The target, a YlbF family regulator from Campylobacterales: MNTVEMAYECACFKKSEYEAKKAFDNQQDAYNYANVLAELMNEEFCSTHQFVSQKTEDDNFIIGVFDNPNAGSCGTGSSDSSCDSGSCGC

The starting design, a helical minibinder of 92 residues: SSLALRQFRSVIRDMAMIARHSRAMRRILRVARRIHRILRRQAKHTPSIESNVRTVMEIILKWVRSILRREPHSRAARGMRRLLRKMRRILQ

The predicted pose of the binder on its target:
Amino acid sequence: MNTVEMAYECACFKKSEYEAKKAFDNQQDAYNYANVLAELMNEEFCSTHQFVSQKTEDDNFIIGVFDNPNAGSCGTGSSDSSCDSGSCGC
Amino acid sequence: SSLALRQFRSVIRDMAMIARHSRAMRRILRVARRIHRILRRQAKHTPSIESNVRTVMEIILKWVRSILRREPHSRAARGMRRLLRKMRRILQ
Repeated sequence: MNTVEMAYECACFKKSEYEAKKAFDNQQDAYNYANVLAELMNEEFCSTHQFVSQKTEDDNFIIGVFDNPNAGSCGTGSSDSSCDSGSCGC
Repeated sequence: SSLALRQFRSVIRDMAMIARHSRAMRRILRVARRIHRILRRQAKHTPSIESNVRTVMEIILKWVRSILRREPHSRAARGMRRLLRKMRRILQ
């Protein structure tokens, strides 16, 4: 059994239907899920955060949530930008 | 197998039609096409990739449902509802 887990739940993720932790029967399925979910969140969510799948020592996966250096949405100081304005849920 | 990949390609074609009227669907379509190419390459060396394809389609199904919830009355909504029914039938 292999799991995929969010490092933490940002605002965009909390609004989604995705599970913060999900188990799979094998490592390949967990790997594909982690990579696909990270790419979808990078594309669909706001640009405040970047999501990156990371393999743990236990052959599980954690999706890291990092400030996006290219987040130029409406301002300077792109990191930790609040998504409470309603234009972006991250 | 080639059946699962053909079903996924069929889903992608439906997504492309919907994406003409939905920016959110167009974003997901780009990722879906990329993943489809990756899975096709893996199938040449991994005879049993059906579980991987089903996992990807489950993620896409949830994402389409999320878009429909945000745009329930858009021009694309009827197409998205039809797509969801198709995907659920495939994933049963």

The site lay mostly along a target helix running through Gln28 to Glu44. Tyr33, Val36, Leu37 and Leu40 offered a nonpolar surface, joined by Tyr18 and Phe45 from loops and Phe24 from a strand. The polar residues included several acids: Glu17, Asp29, Glu39, Glu43 and Glu44.

Each variant was compared with its parent, the best design up to that point. All structures and binding effects here came from computation rather than experiment.

## Variant 1: Arg34 to Ile

Mutating Arg34 to Ile, in the binder's second helix, seemed to hurt predicted binding. Neither the starting design nor this variant could be placed reliably on the target, so no contact explained the result. Losing a positive charge may have been costly against an acidic site.

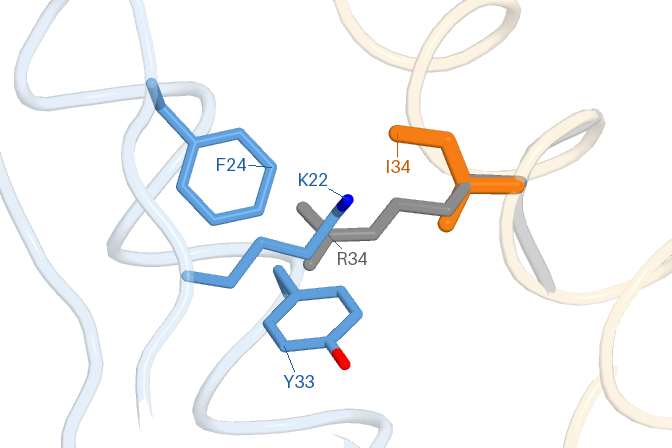
Arg34 (gray) to Ile (orange), with the parent laid onto the variant's pose and target Lys22, Phe24 and Tyr33 in blue. Here and below, any dashes link polar atoms that lie close in one sampled model; a bond that most other predictions lack is treated as absent in the text.

## Variant 2: Arg27 to Lys

Given Arg27 to Lys in helix 2, the binder was expected to bind no differently. The lysine preserved the charge and only grazed target Glu43 and Glu44. It was not kept.

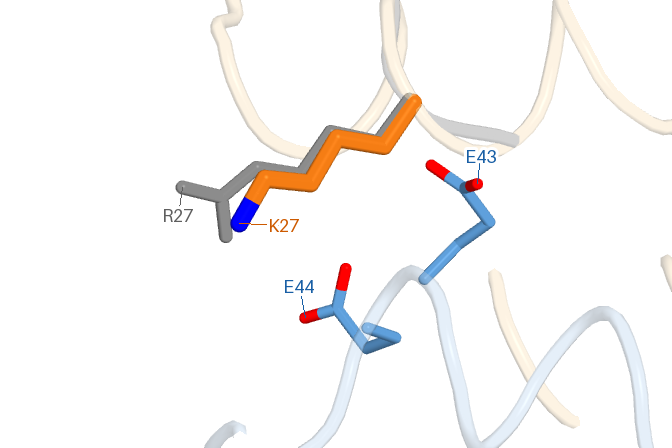
Arg27 to Lys, with target Glu43 and Glu44.

## Variant 3: Arg34 to Asp

Arg34 to Asp rendered the binder less potent in the prediction. The pose remained uncertain, but both a nonpolar and an acidic replacement had now fared worse, suggesting that arginine's charge or reach mattered here.

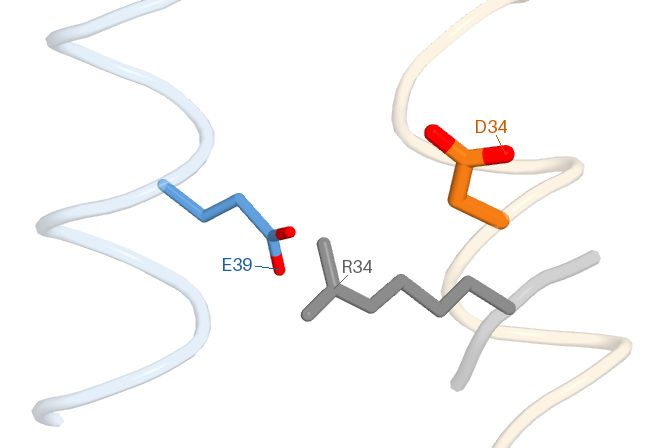
Arg34 to Asp, with target Glu39.

## Variant 4: Arg70 to Ser

With Arg70 to Ser, in the binder's third helix, modelled binding weakened. There was no dependable pose to interpret, although this mutation also removed a positive charge.

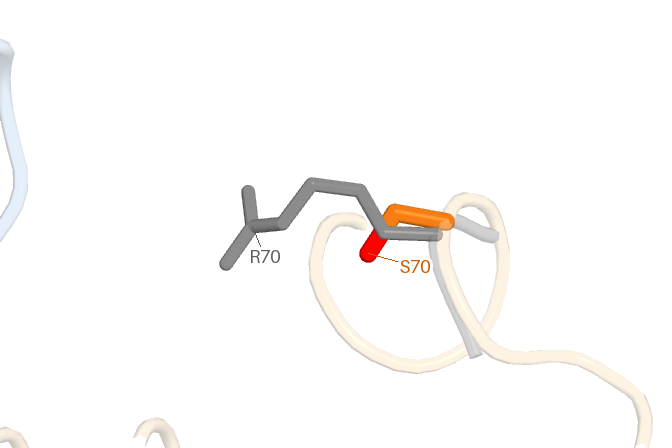
Arg70 to Ser, with the parent laid onto the variant's pose and no target residue near enough to draw.

## Variant 5: Arg70 to Ala

Arg70 to Ala was predicted to leave the binder holding the target less tightly, again without a settled pose. Alanine favors helices more than serine does, so the lost arginine was a likelier cause of both results than a destabilized helix.

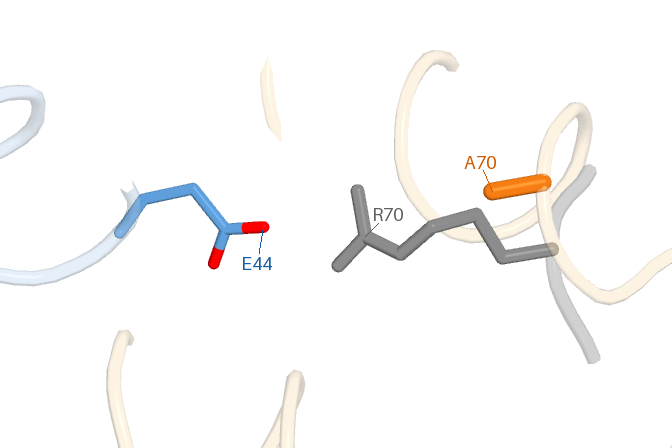
Arg70 to Ala, with target Glu44.

## Variant 6: Ala24 to Arg

Ala24 to Arg, in binder helix 2, was probably neutral for computed binding. The pose stayed unresolved, and the starting design remained the parent. Extra positive charge was apparently not enough by itself.

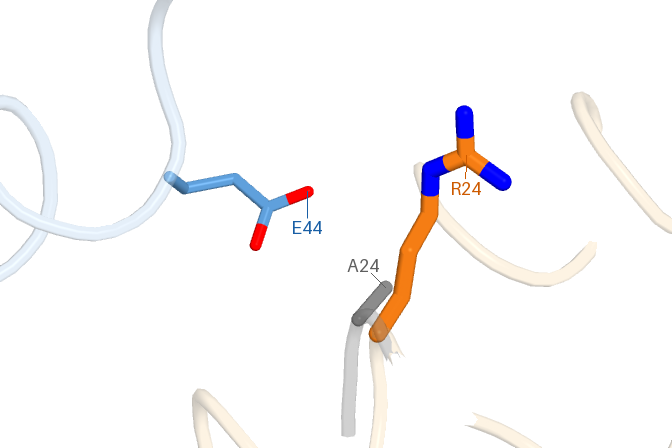
Ala24 to Arg, with target Glu44.

## Variant 7: Ile35 to Gln

Ile35 to Gln, also in binder helix 2, appeared to help predicted binding greatly. Where the parent had no clear placement, this variant adopted a defined one, with Gln35 resting against target Val36 and hydrogen bonding to target Glu39.

Glutamine likely suited this boundary between nonpolar and charged surface because its methylene groups can pack while its amide donates a hydrogen bond. Isoleucine can do only the first. This variant became the parent.

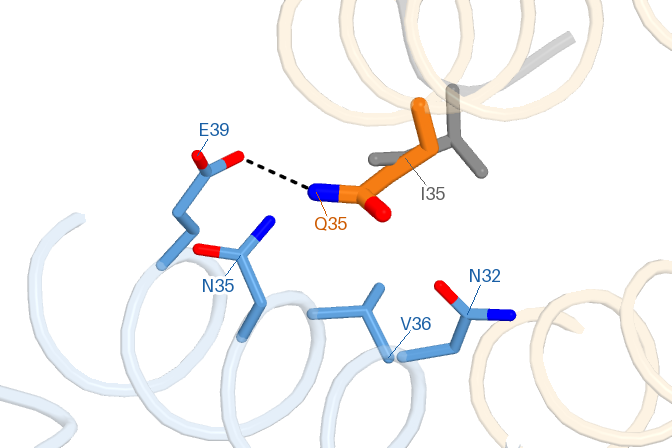
Ile35 to Gln, with target Asn32, Asn35, Val36 and Glu39.

## Variant 8: Glu50 to Ile

A binder given Glu50 to Ile, in helix 3, was expected to bind worse. Neither side chain made a lasting contact with the target, so the effect was presumably indirect. Binder Val31 gained packing against target Glu43, but binder Ile28 lost its packing against target Glu44, and binder Gln42 lost its contacts with target Gln28 and Asn32. Glu50 stayed.

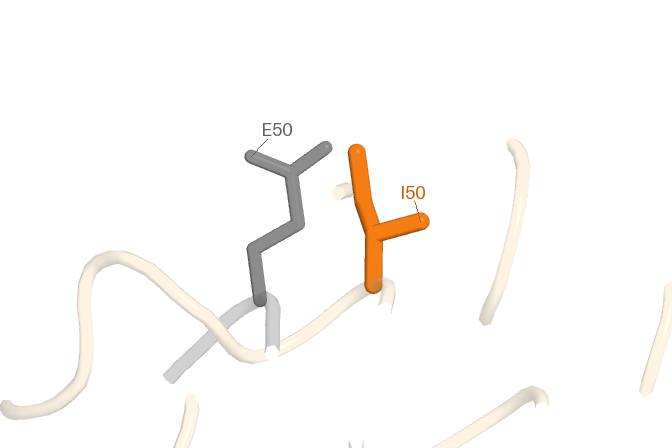
Glu50 to Ile, with no target residue near enough to draw.

## Variant 9: Ile59 to Val

Ile59 to Val, in helix 3, made the binder more potent in the model. Like isoleucine, valine formed a backbone hydrogen bond to target Tyr18 and nestled against target Tyr18, Tyr33 and Val36. It also reached target Leu37, while binder Val31 gained contact with target Glu43.

A side chain one carbon smaller thus touched more of the patch, perhaps because the helix could settle closer. Val59 was carried forward alongside Gln35.

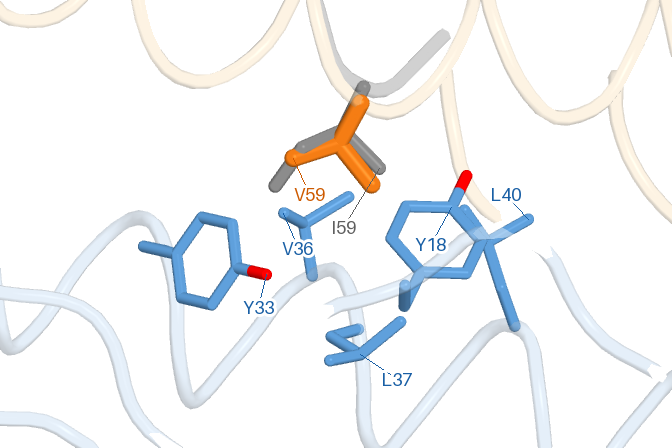
Ile59 to Val, with target Tyr18, Tyr33, Val36, Leu37 and Leu40.

## Variant 10: Val56 to Glu

With Val56 to Glu, in binder helix 3, predicted binding weakened sharply. The valine had leaned on target Val36, whereas the variant could no longer be placed with confidence. Pressing a carboxylate against nonpolar surface strips away its water with little compensation, which plausibly explained the loss.

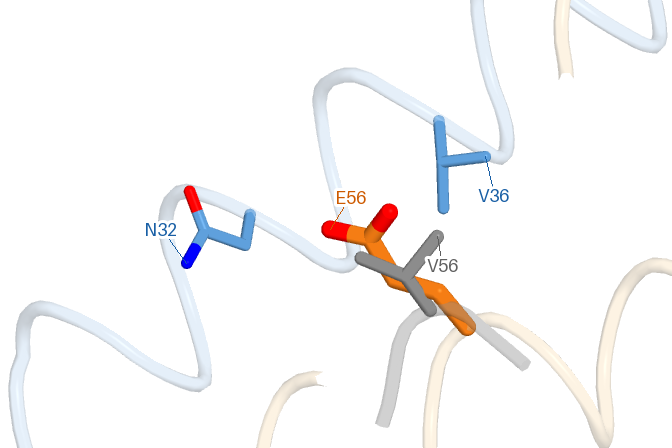
Val56 to Glu, with target Asn32 and Val36.

## Variant 11: Val56 to Phe

Val56 to Phe was computed to leave the binder bound far less tightly. Phenylalanine still touched target Val36, and binder Thr55 gained contact with target Phe24. However, binder Arg27 lost its packing against target Glu43, and binder Asn52 lost both packing and a hydrogen bond with target Gln28.

The ring may have pushed the binder out of position. Both replacements at position 56 pointed to a need for a small nonpolar residue, and valine remained.

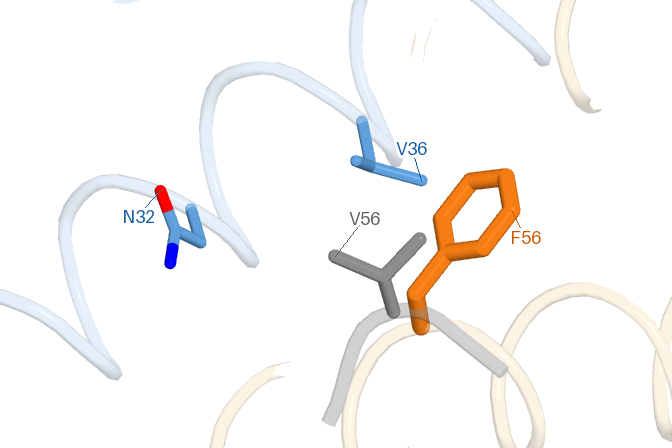
Val56 to Phe, with target Asn32 and Val36.

## Variant 12: Thr55 to Lys

Thr55 to Lys, in helix 3, gave a much worse predicted binder. Threonine had hydrogen bonded to target Asp29 and packed against target Tyr33. Lysine kept neither interaction, lying against target Phe24 and Asp29 without a salt bridge, and binder Asn52 lost its backbone hydrogen bond to that aspartate. A short, well-placed hydroxyl seemed to be worth more here than an opposite charge.

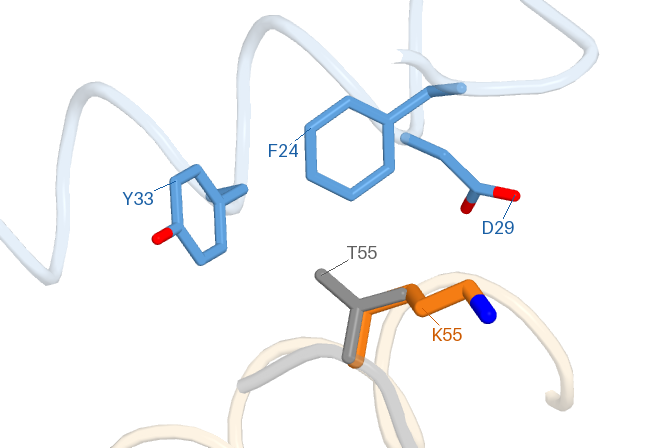
Thr55 to Lys, with target Phe24, Asp29 and Tyr33.

## Variant 13: Trp63 to Gln

Trp63 to Gln, in binder helix 3, seemed to help modelled binding by a large margin. Tryptophan had touched target Tyr18, Leu40, Met41, Glu44 and Phe45, with a backbone hydrogen bond to Tyr18. Glutamine retained only the packing against Leu40 and Glu44, and added a hydrogen bond to Glu44.

As at binder position 35, an amide may have suited the meeting of nonpolar and acidic surface, while the bulky indole may have fitted awkwardly despite its broad contact. This variant became the parent.

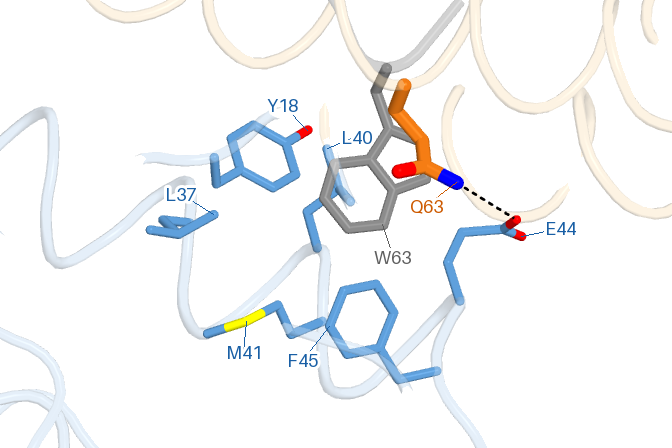
Trp63 to Gln, with target Tyr18, Leu37, Leu40, Met41, Glu44 and Phe45.

## Variant 14: Ala24 to Arg

Given Ala24 to Arg, this later parent was expected to bind about as before. Alanine had only brushed target Glu44, and arginine formed a salt bridge with it. Meanwhile, binder Gln63 lost its hydrogen bond and binder Arg70 its salt bridge to the same glutamate. The target residue appeared simply to have traded partners, and the mutation was not kept.

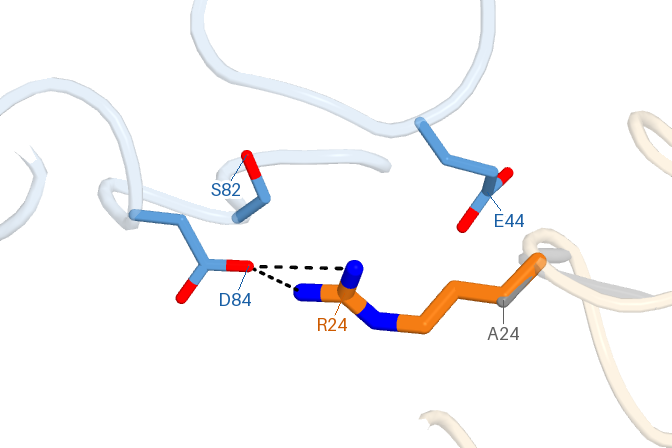
Ala24 to Arg, with the parent laid onto the variant's pose and target Glu44, Ser82 and Asp84 drawn.

## Variant 15: Val53 to Ala

Val53 to Ala, in helix 3, left the binder about equally potent in the prediction. Neither residue touched the target consistently, which may be why trimming the side chain mattered little. The parent was retained.

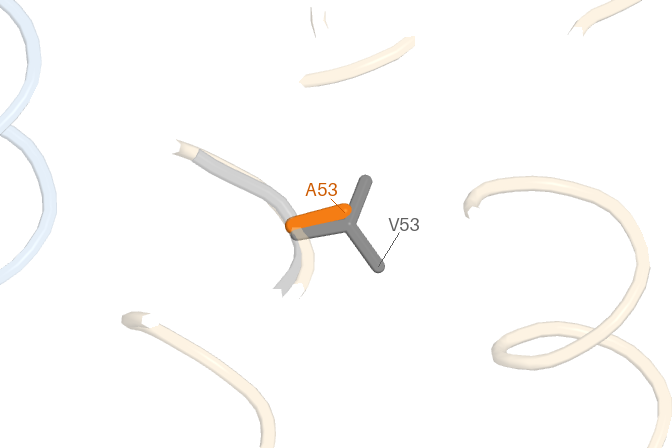
Val53 to Ala, with no target residue near enough to draw.

## Variant 16: Gln42 to Met

With Gln42 to Met, in binder helix 2, computed binding held roughly steady. Glutamine had rested on target Gln28 and hydrogen bonded to target Asn32, whereas methionine packed against both. Hydrogen bonds from binder Thr46 to target Gln28 and from binder Thr55 to target Asp29 also disappeared. The added packing may have offset these losses, and Gln42 stayed.

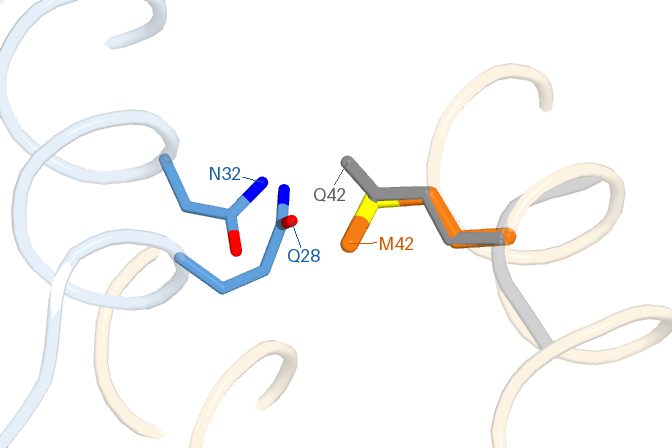
Gln42 to Met, with the parent laid onto the variant's pose and target Gln28 and Asn32 drawn.

## The final design and the target's preferences

The best design combined Ile35 to Gln, Ile59 to Val and Trp63 to Gln. It had a confidently modelled interface and was predicted to bind far better than the start.

Its sequence: SSLALRQFRSVIRDMAMIARHSRAMRRILRVARRQHRILRRQAKHTPSIESNVRTVMEVILKQVRSILRREPHSRAARGMRRLLRKMRRILQ

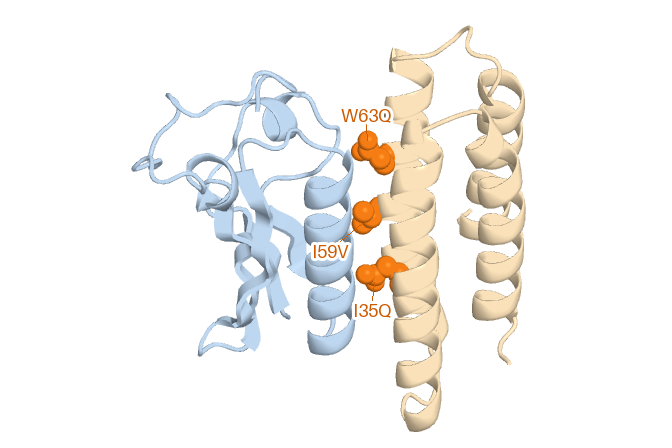
The final complex, with the target in pale blue, the binder in pale orange and the side chains that differ from the start as orange spheres.

At the center, the predictions favored compact nonpolar side chains: binder Val56 on target Val36, and binder Val59 among target Tyr18, Tyr33, Val36 and Leu37. Where that patch met acidic residues, they favored glutamine, with binder Gln35 and Gln63 hydrogen bonding to target Glu39 and Glu44, respectively. Short polar residues, binder Ser51, Asn52 and Thr55, engaged target Asp29.

Around the edge, the final model paired binder arginines with target glutamates: Arg27 and Arg70 with Glu44, Arg30 with Glu43, Arg34 with Glu39, and Arg65 and Arg69 with Glu17. Of these, only positions 27, 34 and 70 were varied, all in the starting design. Lysine was tolerated at 27, while every replacement tried at 34 or 70 fared worse.

The predictions argued against bulk or negative charge at binder position 56, lysine at 55, tryptophan at 63 and isoleucine at 35 or 50, and showed no gain from another arginine near target Glu44. They favored a snug center of small nonpolar residues, bordered by hydrogen-bonding side chains and rimmed with positive charge.